Design review of a nanobody against an Actinomycetes plasmid stabilization protein

The target is a plasmid stabilization protein from Actinomycetes: MSDWTWEYLPDAENVVGGLDPQIKHDVERLAQRLADAAAVKYLGDPPIHESGVSRLLDHAEGRLIVWYQEHRRLTTVLIIRVQHWPESDAP

The starting nanobody, numbered sequentially like the target, is: QVQLQESGGGSVQAGGSLKLSCAASGRTSSISTMGWFRQAPGQDREFVATIDWDGLTSYADSVKGRFTISRDNAKNTGYLQMNSLKPEDTAVYYCAAEESSLGFGSYSFAYWGQGTQVTVSS

Folding the sequences together gives this model.
């Protein structure tokens, strides 16, 4: 079980508002995988004096690019921006 | 509306370099992100690189370290410098652009060019 969670920043309306429900679902699945990956990445790290917020990161997969930060003190992936493109119409 | 036109494609031997250009015209003040995508015969369209207005970039893992995206906002032109080309890079390369005028927190690539062929021979 991952100790990490994810959230939209500032909120879902601002980040994925207006996206097709299927695309929003795909974003949320990816967000969970990013949180799980962060849990592994920081496994066993000692308590530290850092602020705990990473630089802006990106992950491209399929037809999505997700921009995010890893907040180590909150153990939370913050989803900030989503870009997507549809598959082109078949001929 | 925005029109995009790619140029700079061609044939090159493996290990070579090409620089693609994407000139935007029309209502270009609405463009926030420019991107490059590619499609080889029989394959799905693949993300290559994007660059936003402030110069923040994203790259597909397959091209990191070899390709560099840039843009000249004054000329409404994006560029893709492709180095250390491999036969696997052979594809039609498409320029795409996102519109910033939608007013909400998500964007999609709405504008696409016609494509330019890049062929890398061994």
């Amino acid at each position: 079980m991952s100790d990490w969670t994810w959230e939209y920043l500032p909120d879902a309306e601002n980040v994925v508002g207006g996206l097709d429900p299927q695309i929003k679902h795909d974003v949320e699945r990816l967000a969970q995988r990013l949180a799980d990956a962060a849990a592994v990445k920081y496994l066993g790290d000692p308590p530290i004096h850092e602020s705990g917020v990473s630089r802006l990161l990106d992950h491209a997969e399929g037809r999505l690019i997700v921009w995010y930060q890893e907040h180590r003190r909150l153990t939370t992936v913050l989803i900030i921006r989503v870009q997507h493109w549809p598959e082109s119409d078949a001929p | 509306q925005v029109q995009l036109q790619e140029s700079g494609g061609g044939s090159v031997q493996a290990g070579g370099s090409l620089k693609l250009s994407c000139a935007a015209s029309g209502r270009t003040s609405s463009i926030s992100t420019m991107g490059w995508f590619r499609q080889a015969p029989g394959q799905d369209r693949e993300f290559v690189a994007t660059i936003d207005w402030d110069g923040l970039t994203s790259y597909a893992d397959s091209v990191k370290g070899r390709f560099t995206i840039s843009r000249d906002n004054a000329k409404n032109t994006g560029y893709l410098q492709m180095n250390s080309l491999k036969p696997e890079d052979t594809a039609v390369y498409y320029c795409a652009a996102e519109e910033s005028s939608l007013g909400f927190g998500s964007y999609s690539f709405a504008y696409w060019g016609q494509g330019t062929q890049v062929t890398v021979s061994s």

All structures and effects on binding here are computed, reflecting how a predicted interface is judged rather than any measurement.

Predicted binding after T50V/L56N is improved. In the binder's CDR2, T50 only grazes target I65 and Q83, whereas V50 packs against I65 and W67, plausibly a good match for an all-hydrocarbon side chain. N56 keeps the leucine's contact with target W67 and adds target L56. Binder T33 and E98 lose their bonds to target R81, yet the pair comes out ahead, and this mutant becomes the parent.

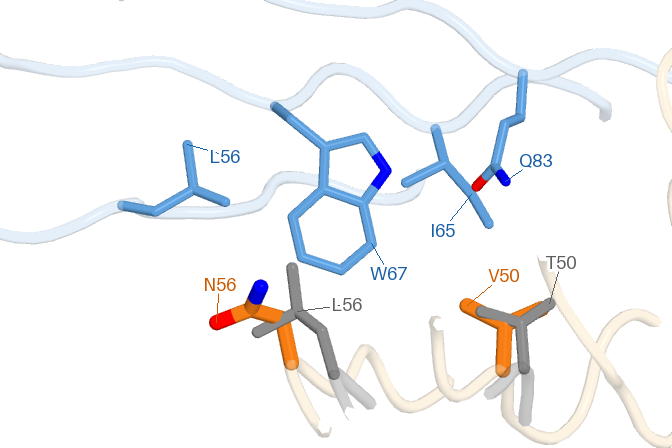
L56N and T50V near target L56, I65, W67 and Q83, with old side chains gray, new ones orange and target residues blue. Throughout, dashed lines are the polar contacts of just the one model drawn; only those that persist from model to model count as bonds in the text.

The bottom line on N56Y/Y107L is far poorer predicted binding. In the parent, N56 rests on target L56 and W67, and Y107 in CDR3 lies against target H84, W85 and P86. The mutant has no reliable placement, so added bulk at 56 and the lost ring at 107 are both possible causes. The parent stays.

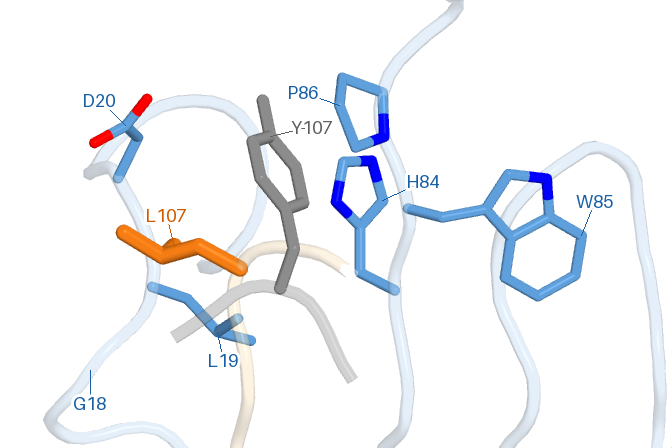
Y107L beside target L19, H84, W85 and P86.

With E98R/F109Y installed, the nanobody is expected to be a much inferior binder, and no convincing complex forms. Binder E98 hydrogen bonds to target Q83, and F109 packs on target W85. Arginine reverses the charge near target R81, while tyrosine adds a hydroxyl that may lack room or a partner. Neither edit is kept.

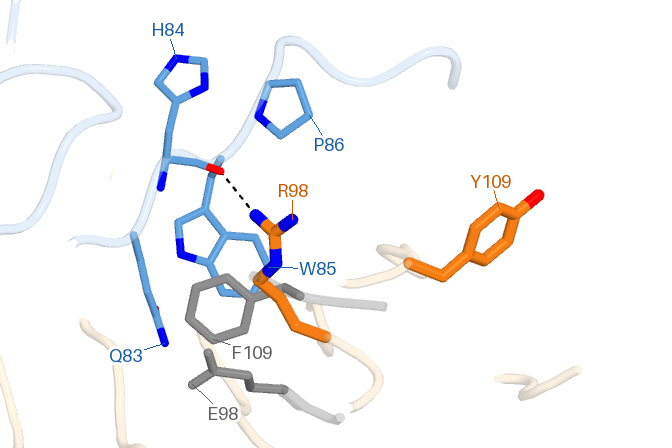
E98R and F109Y near target Q83, H84, W85 and P86.

Modeling suggests that with V50F/S106R the binder loses much of its affinity. V50 sits against target I65 and W67, while binder S106 only brushes target H84. Both replacements are much larger and may crowd the interface, though the pose is too uncertain to show a clash. Both are dropped.

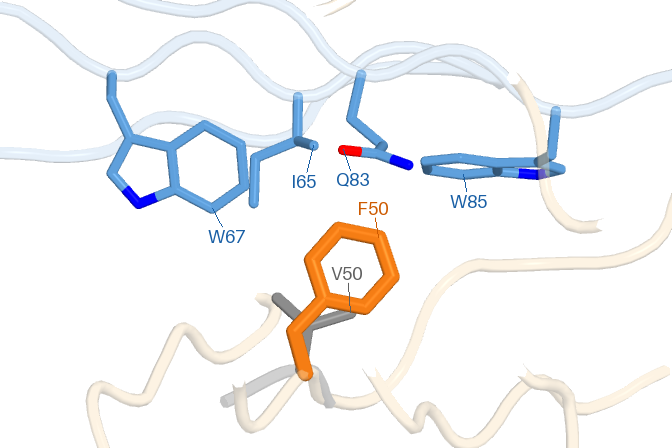
V50F among target I65, W67, Q83 and W85.

N56S/F109Y sharply weakens predicted affinity and leaves no dependable pose. Serine offers less surface than asparagine to target L56 and W67, and tyrosine again alters the binder ring that meets target W85. Its presence in two failed mutants makes F109Y suspect without isolating it. The parent is unchanged.

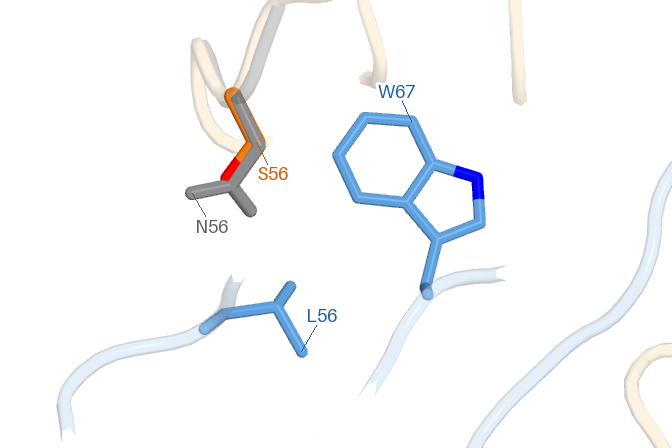
N56S near target L56 and W67, with the mutant laid onto the parent's pose.

Predicted binding after T57I/S58E is greatly reduced, with no settled pose. Binder T57 makes only glancing contact with target D58 and W67, but binder S58 packs against both and hydrogen bonds to the aspartate. Glutamate would put a longer, negative side chain beside that acid, a likely source of repulsion. The pair is discarded.

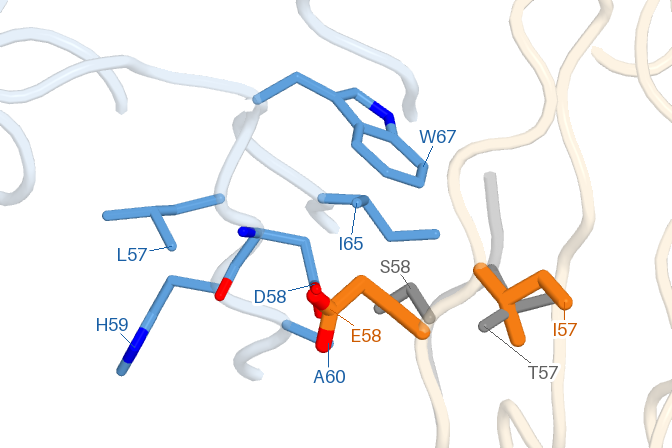
S58E and T57I near target D58, A60, I65 and W67, with the mutant laid onto the parent's pose.

For T33S/S58A, the bottom line is improved predicted binding. S33 in CDR1 preserves the threonine's hydrogen bond to target Q83. A58 gives up the hydrogen bond to target D58 but still packs on D58 and W67, suggesting that a compact fit matters more here than the hydroxyl. The contacts do not explain the gain itself. Both edits pass into the new parent.

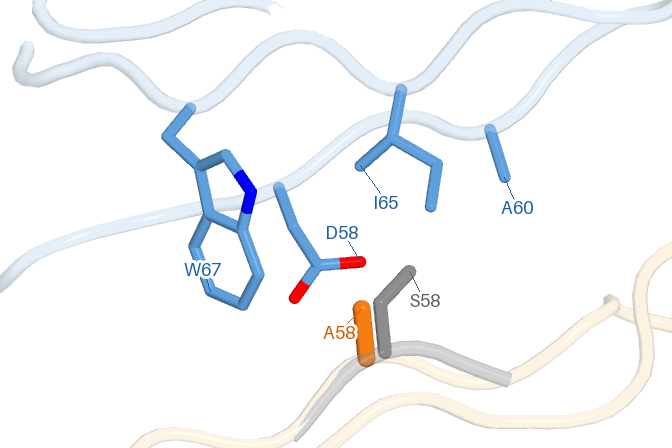
S58A beside target D58, A60, I65 and W67.

With S33H/A58L installed, the design is predicted to bind far less well and cannot be placed with confidence. Histidine replaces the short hydroxyl side chain that reaches target Q83, and leucine needs more room than alanine against target D58 and W67. Either site may be too tight, and the parent stands.

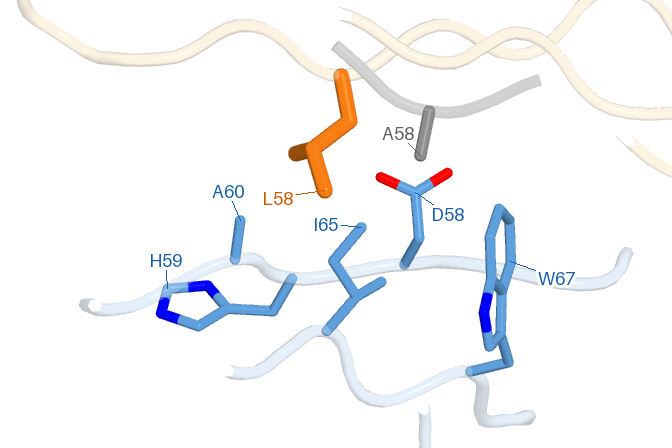
A58L beside target D58, A60, I65 and W67.

Modeling suggests a large loss of affinity with Y107L/S108E. Leucine gives up the tyrosine's packing on target H84, W85 and P86 and only skims V82 through H84. Binder S108 had packed on target Q83 and made a backbone-to-backbone hydrogen bond with H84. E108 still touches and hydrogen bonds to H84, but that backbone pairing is gone. A new backbone bond from binder G105 to target N14 apparently cannot compensate, and the edits are dropped.

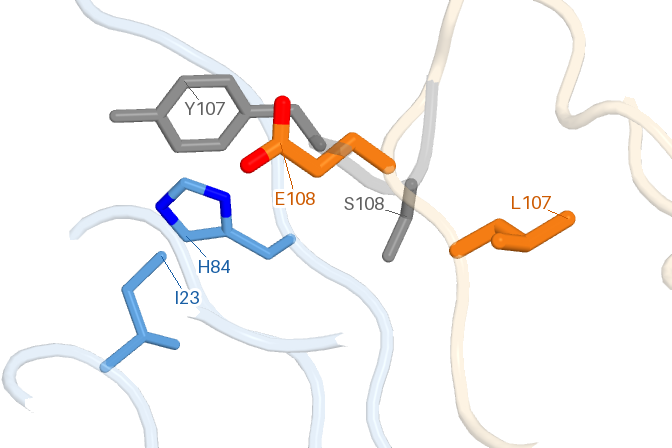
Y107L and S108E near target I23 and H84, with the parent laid onto the new pose.

D52S/F109S greatly weakens predicted affinity. Binder D52 forms a salt bridge with target R81, which serine reduces to a hydrogen bond. F109 packs on target Q83 and W85, whereas S109 holds no lasting contact. The binder shifts, bringing its S33 and V50 onto W85 and losing framework hydrogen bonds to target S88. The charge, the ring or both probably help hold the pose, and the parent retains them.

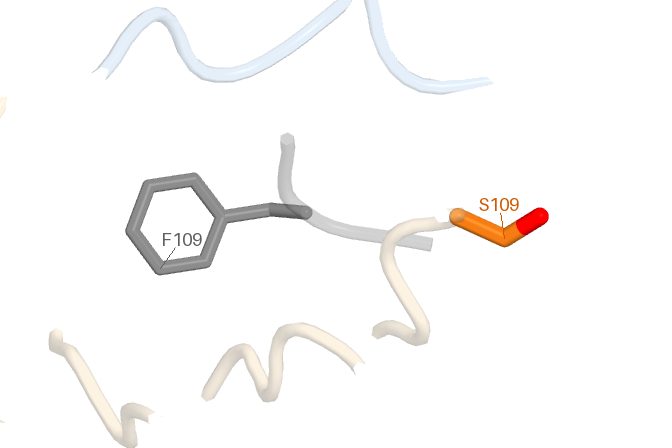
F109S, with the parent laid onto the new pose and no target residue close enough to draw.

Predicted binding after A58S/Y107G is reduced. Serine restores the hydrogen bond to target D58. G107 trades the tyrosine's packing for backbone-to-backbone hydrogen bonds with target V82 and H84, pairing with the target's strand. However, binder S108 loses its own backbone bond to H84, and V50 comes off target W67. These losses may outweigh the new bonds, and the mutant is set aside.

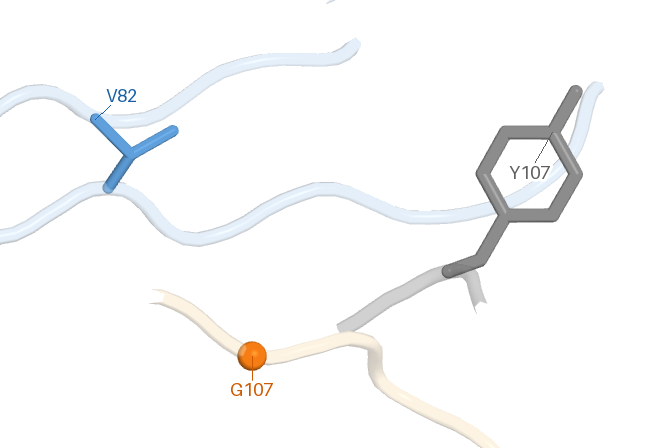
Y107G near target V82, with the parent laid onto the new pose.

The bottom line on S33G/G105T is poorer predicted binding. Glycine at 33 removes the hydrogen bond to target Q83. Binder G105 hardly meets the target in the parent, while T105 hydrogen bonds to target N14 and R81, and neighboring S106 gains bonds to the backbone of target V15 and V82. The cost may lie at 33, or in lost contacts with target W67 and S88. The parent remains.

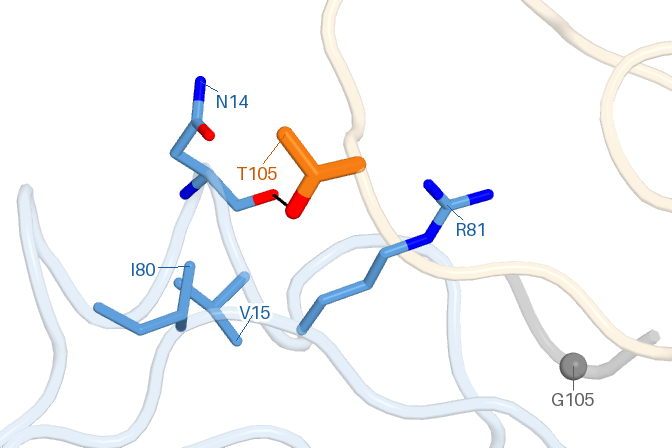
G105T near target N14, V15, I80 and R81, with the parent laid onto the new pose.

With S33Q/Y107A installed, the nanobody is expected to be a far weaker binder, with no trustworthy pose. Glutamine can hydrogen bond but may be too long to meet target Q83 as serine does. Alanine loses the ring that covers target H84 through P86 without gaining glycine's backbone freedom. Neither is carried forward.

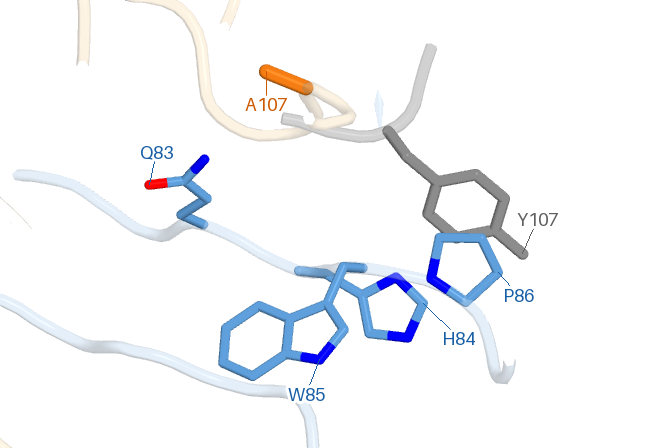
Y107A beside target Q83, H84, W85 and P86.

Modeling suggests that A58M/Y107F costs the binder much of its affinity, and its placement is again uncertain. Phenylalanine keeps a ring for target H84, W85 and P86 and lacks only the hydroxyl. Methionine is the larger change, and its failure alongside glutamate and leucine suggests little room against target D58 and W67. The parent is kept.

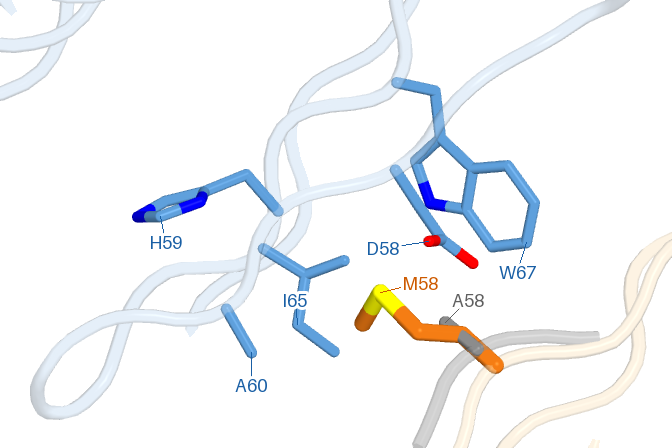
A58M beside target D58, A60, I65 and W67.

V50T/Y107G improves predicted affinity. T50, the starting residue, only lightly touches target I65, W67 and Q83. G107 again pairs with the backbone of target V82 and H84. Binder E98, S106 and S108 gain packing on target Q83, L19 and H84 respectively, and binder D44 no longer sits near the like charge of target E87. Since the same glycine lost ground alongside V50 and S58, its value seems to depend on the CDR2 residues that accompany it. This mutant becomes the parent.

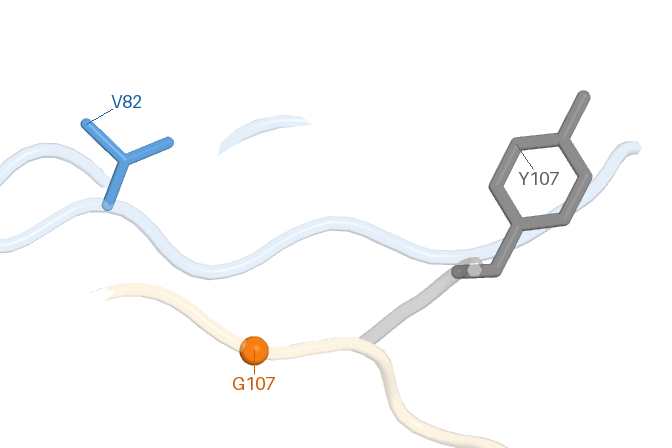
Y107G near target V82, with the parent laid onto the new pose.

Predicted binding after L102R/G105L is about unchanged. Binder position 102 makes no steady contact as either leucine or arginine. L105 keeps the glycine's backbone hydrogen bond to target N14, which needs no particular side chain, and adds packing on target V15 to no evident benefit. The parent stays.

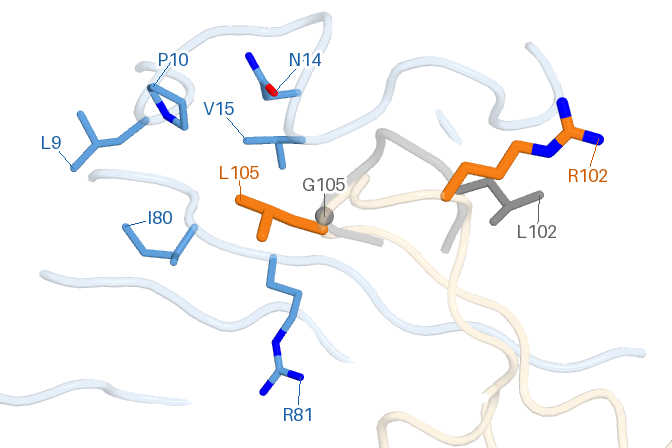
G105L and L102R, with target N14, V15, I80 and R81 among the residues drawn.

On F104L/F109L, the bottom line is poorer predicted binding. Binder F104 packs on target E13, while F109 packs on target Q83 and W85 and pairs with the H84 backbone. Neither leucine holds a steady contact. The pose shifts, binder F47 leaves W85, and binder E98 loses its bonds to target R81 and Q83. Hydrophobicity alone seems not to replace these flat rings, and both edits are dropped.

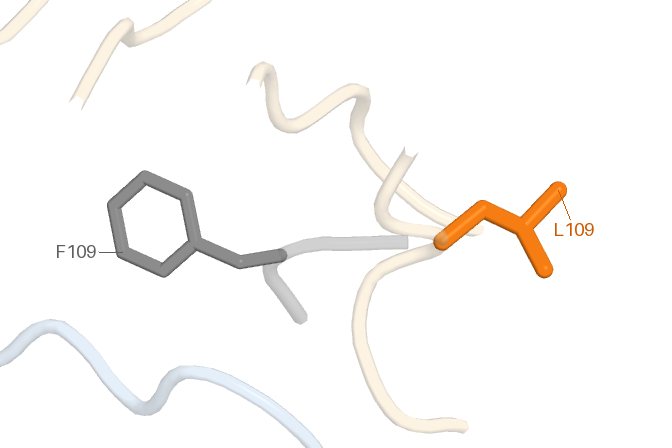
F109L, with the parent laid onto the new pose and no target residue close enough to draw.

The best design overall is the V50T/Y107G mutant, which differs from the start by T33S/L56N/S58A/Y107G. It is predicted to bind far better than the start, with moderate confidence in its interface. Its sequence is: QVQLQESGGGSVQAGGSLKLSCAASGRTSSISSMGWFRQAPGQDREFVATIDWDGNTAYADSVKGRFTISRDNAKNTGYLQMNSLKPEDTAVYYCAAEESSLGFGSGSFAYWGQGTQVTVSS

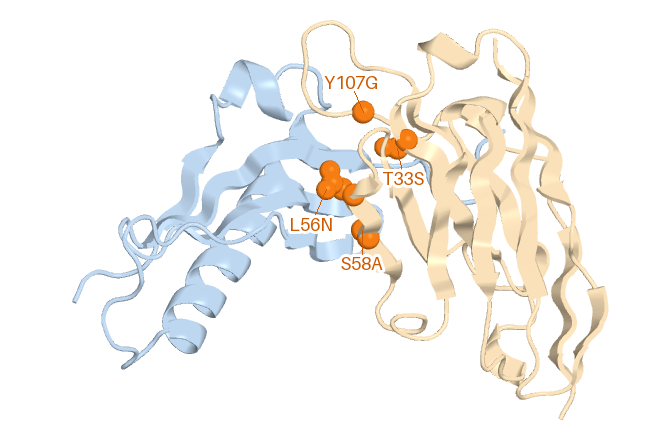
The final complex, with the target pale blue, the binder pale orange and side chains that differ from the start as orange spheres.

The predictions favor a binder that engages the target's R81 to W85 stretch in three ways. CDR3 pairs with the backbone of target V82 and H84 through G107 and F109. Binder D52 and E98 offer acids to target R81, and the small hydroxyl side chain of S33 bonds to R81 and Q83. Binder F37, F47, F109 and W112 surround target W85 with aromatic rings. On the neighboring patch around target L56, D58, I65 and W67, the predictions favor compact residues: asparagine at binder 56, alanine at 58, and threonine at 50 when 107 is glycine. Binder 102 and 105 appear more tolerant.

The predictions disfavor bulk at binder 33, 50, 56 and 58, an acid facing target D58, loss of the acids facing target R81, and each replacement tried for binder F109. Every mutant carried two edits, so these preferences are inferred from pairs, and an edit that loses with one partner can gain with another.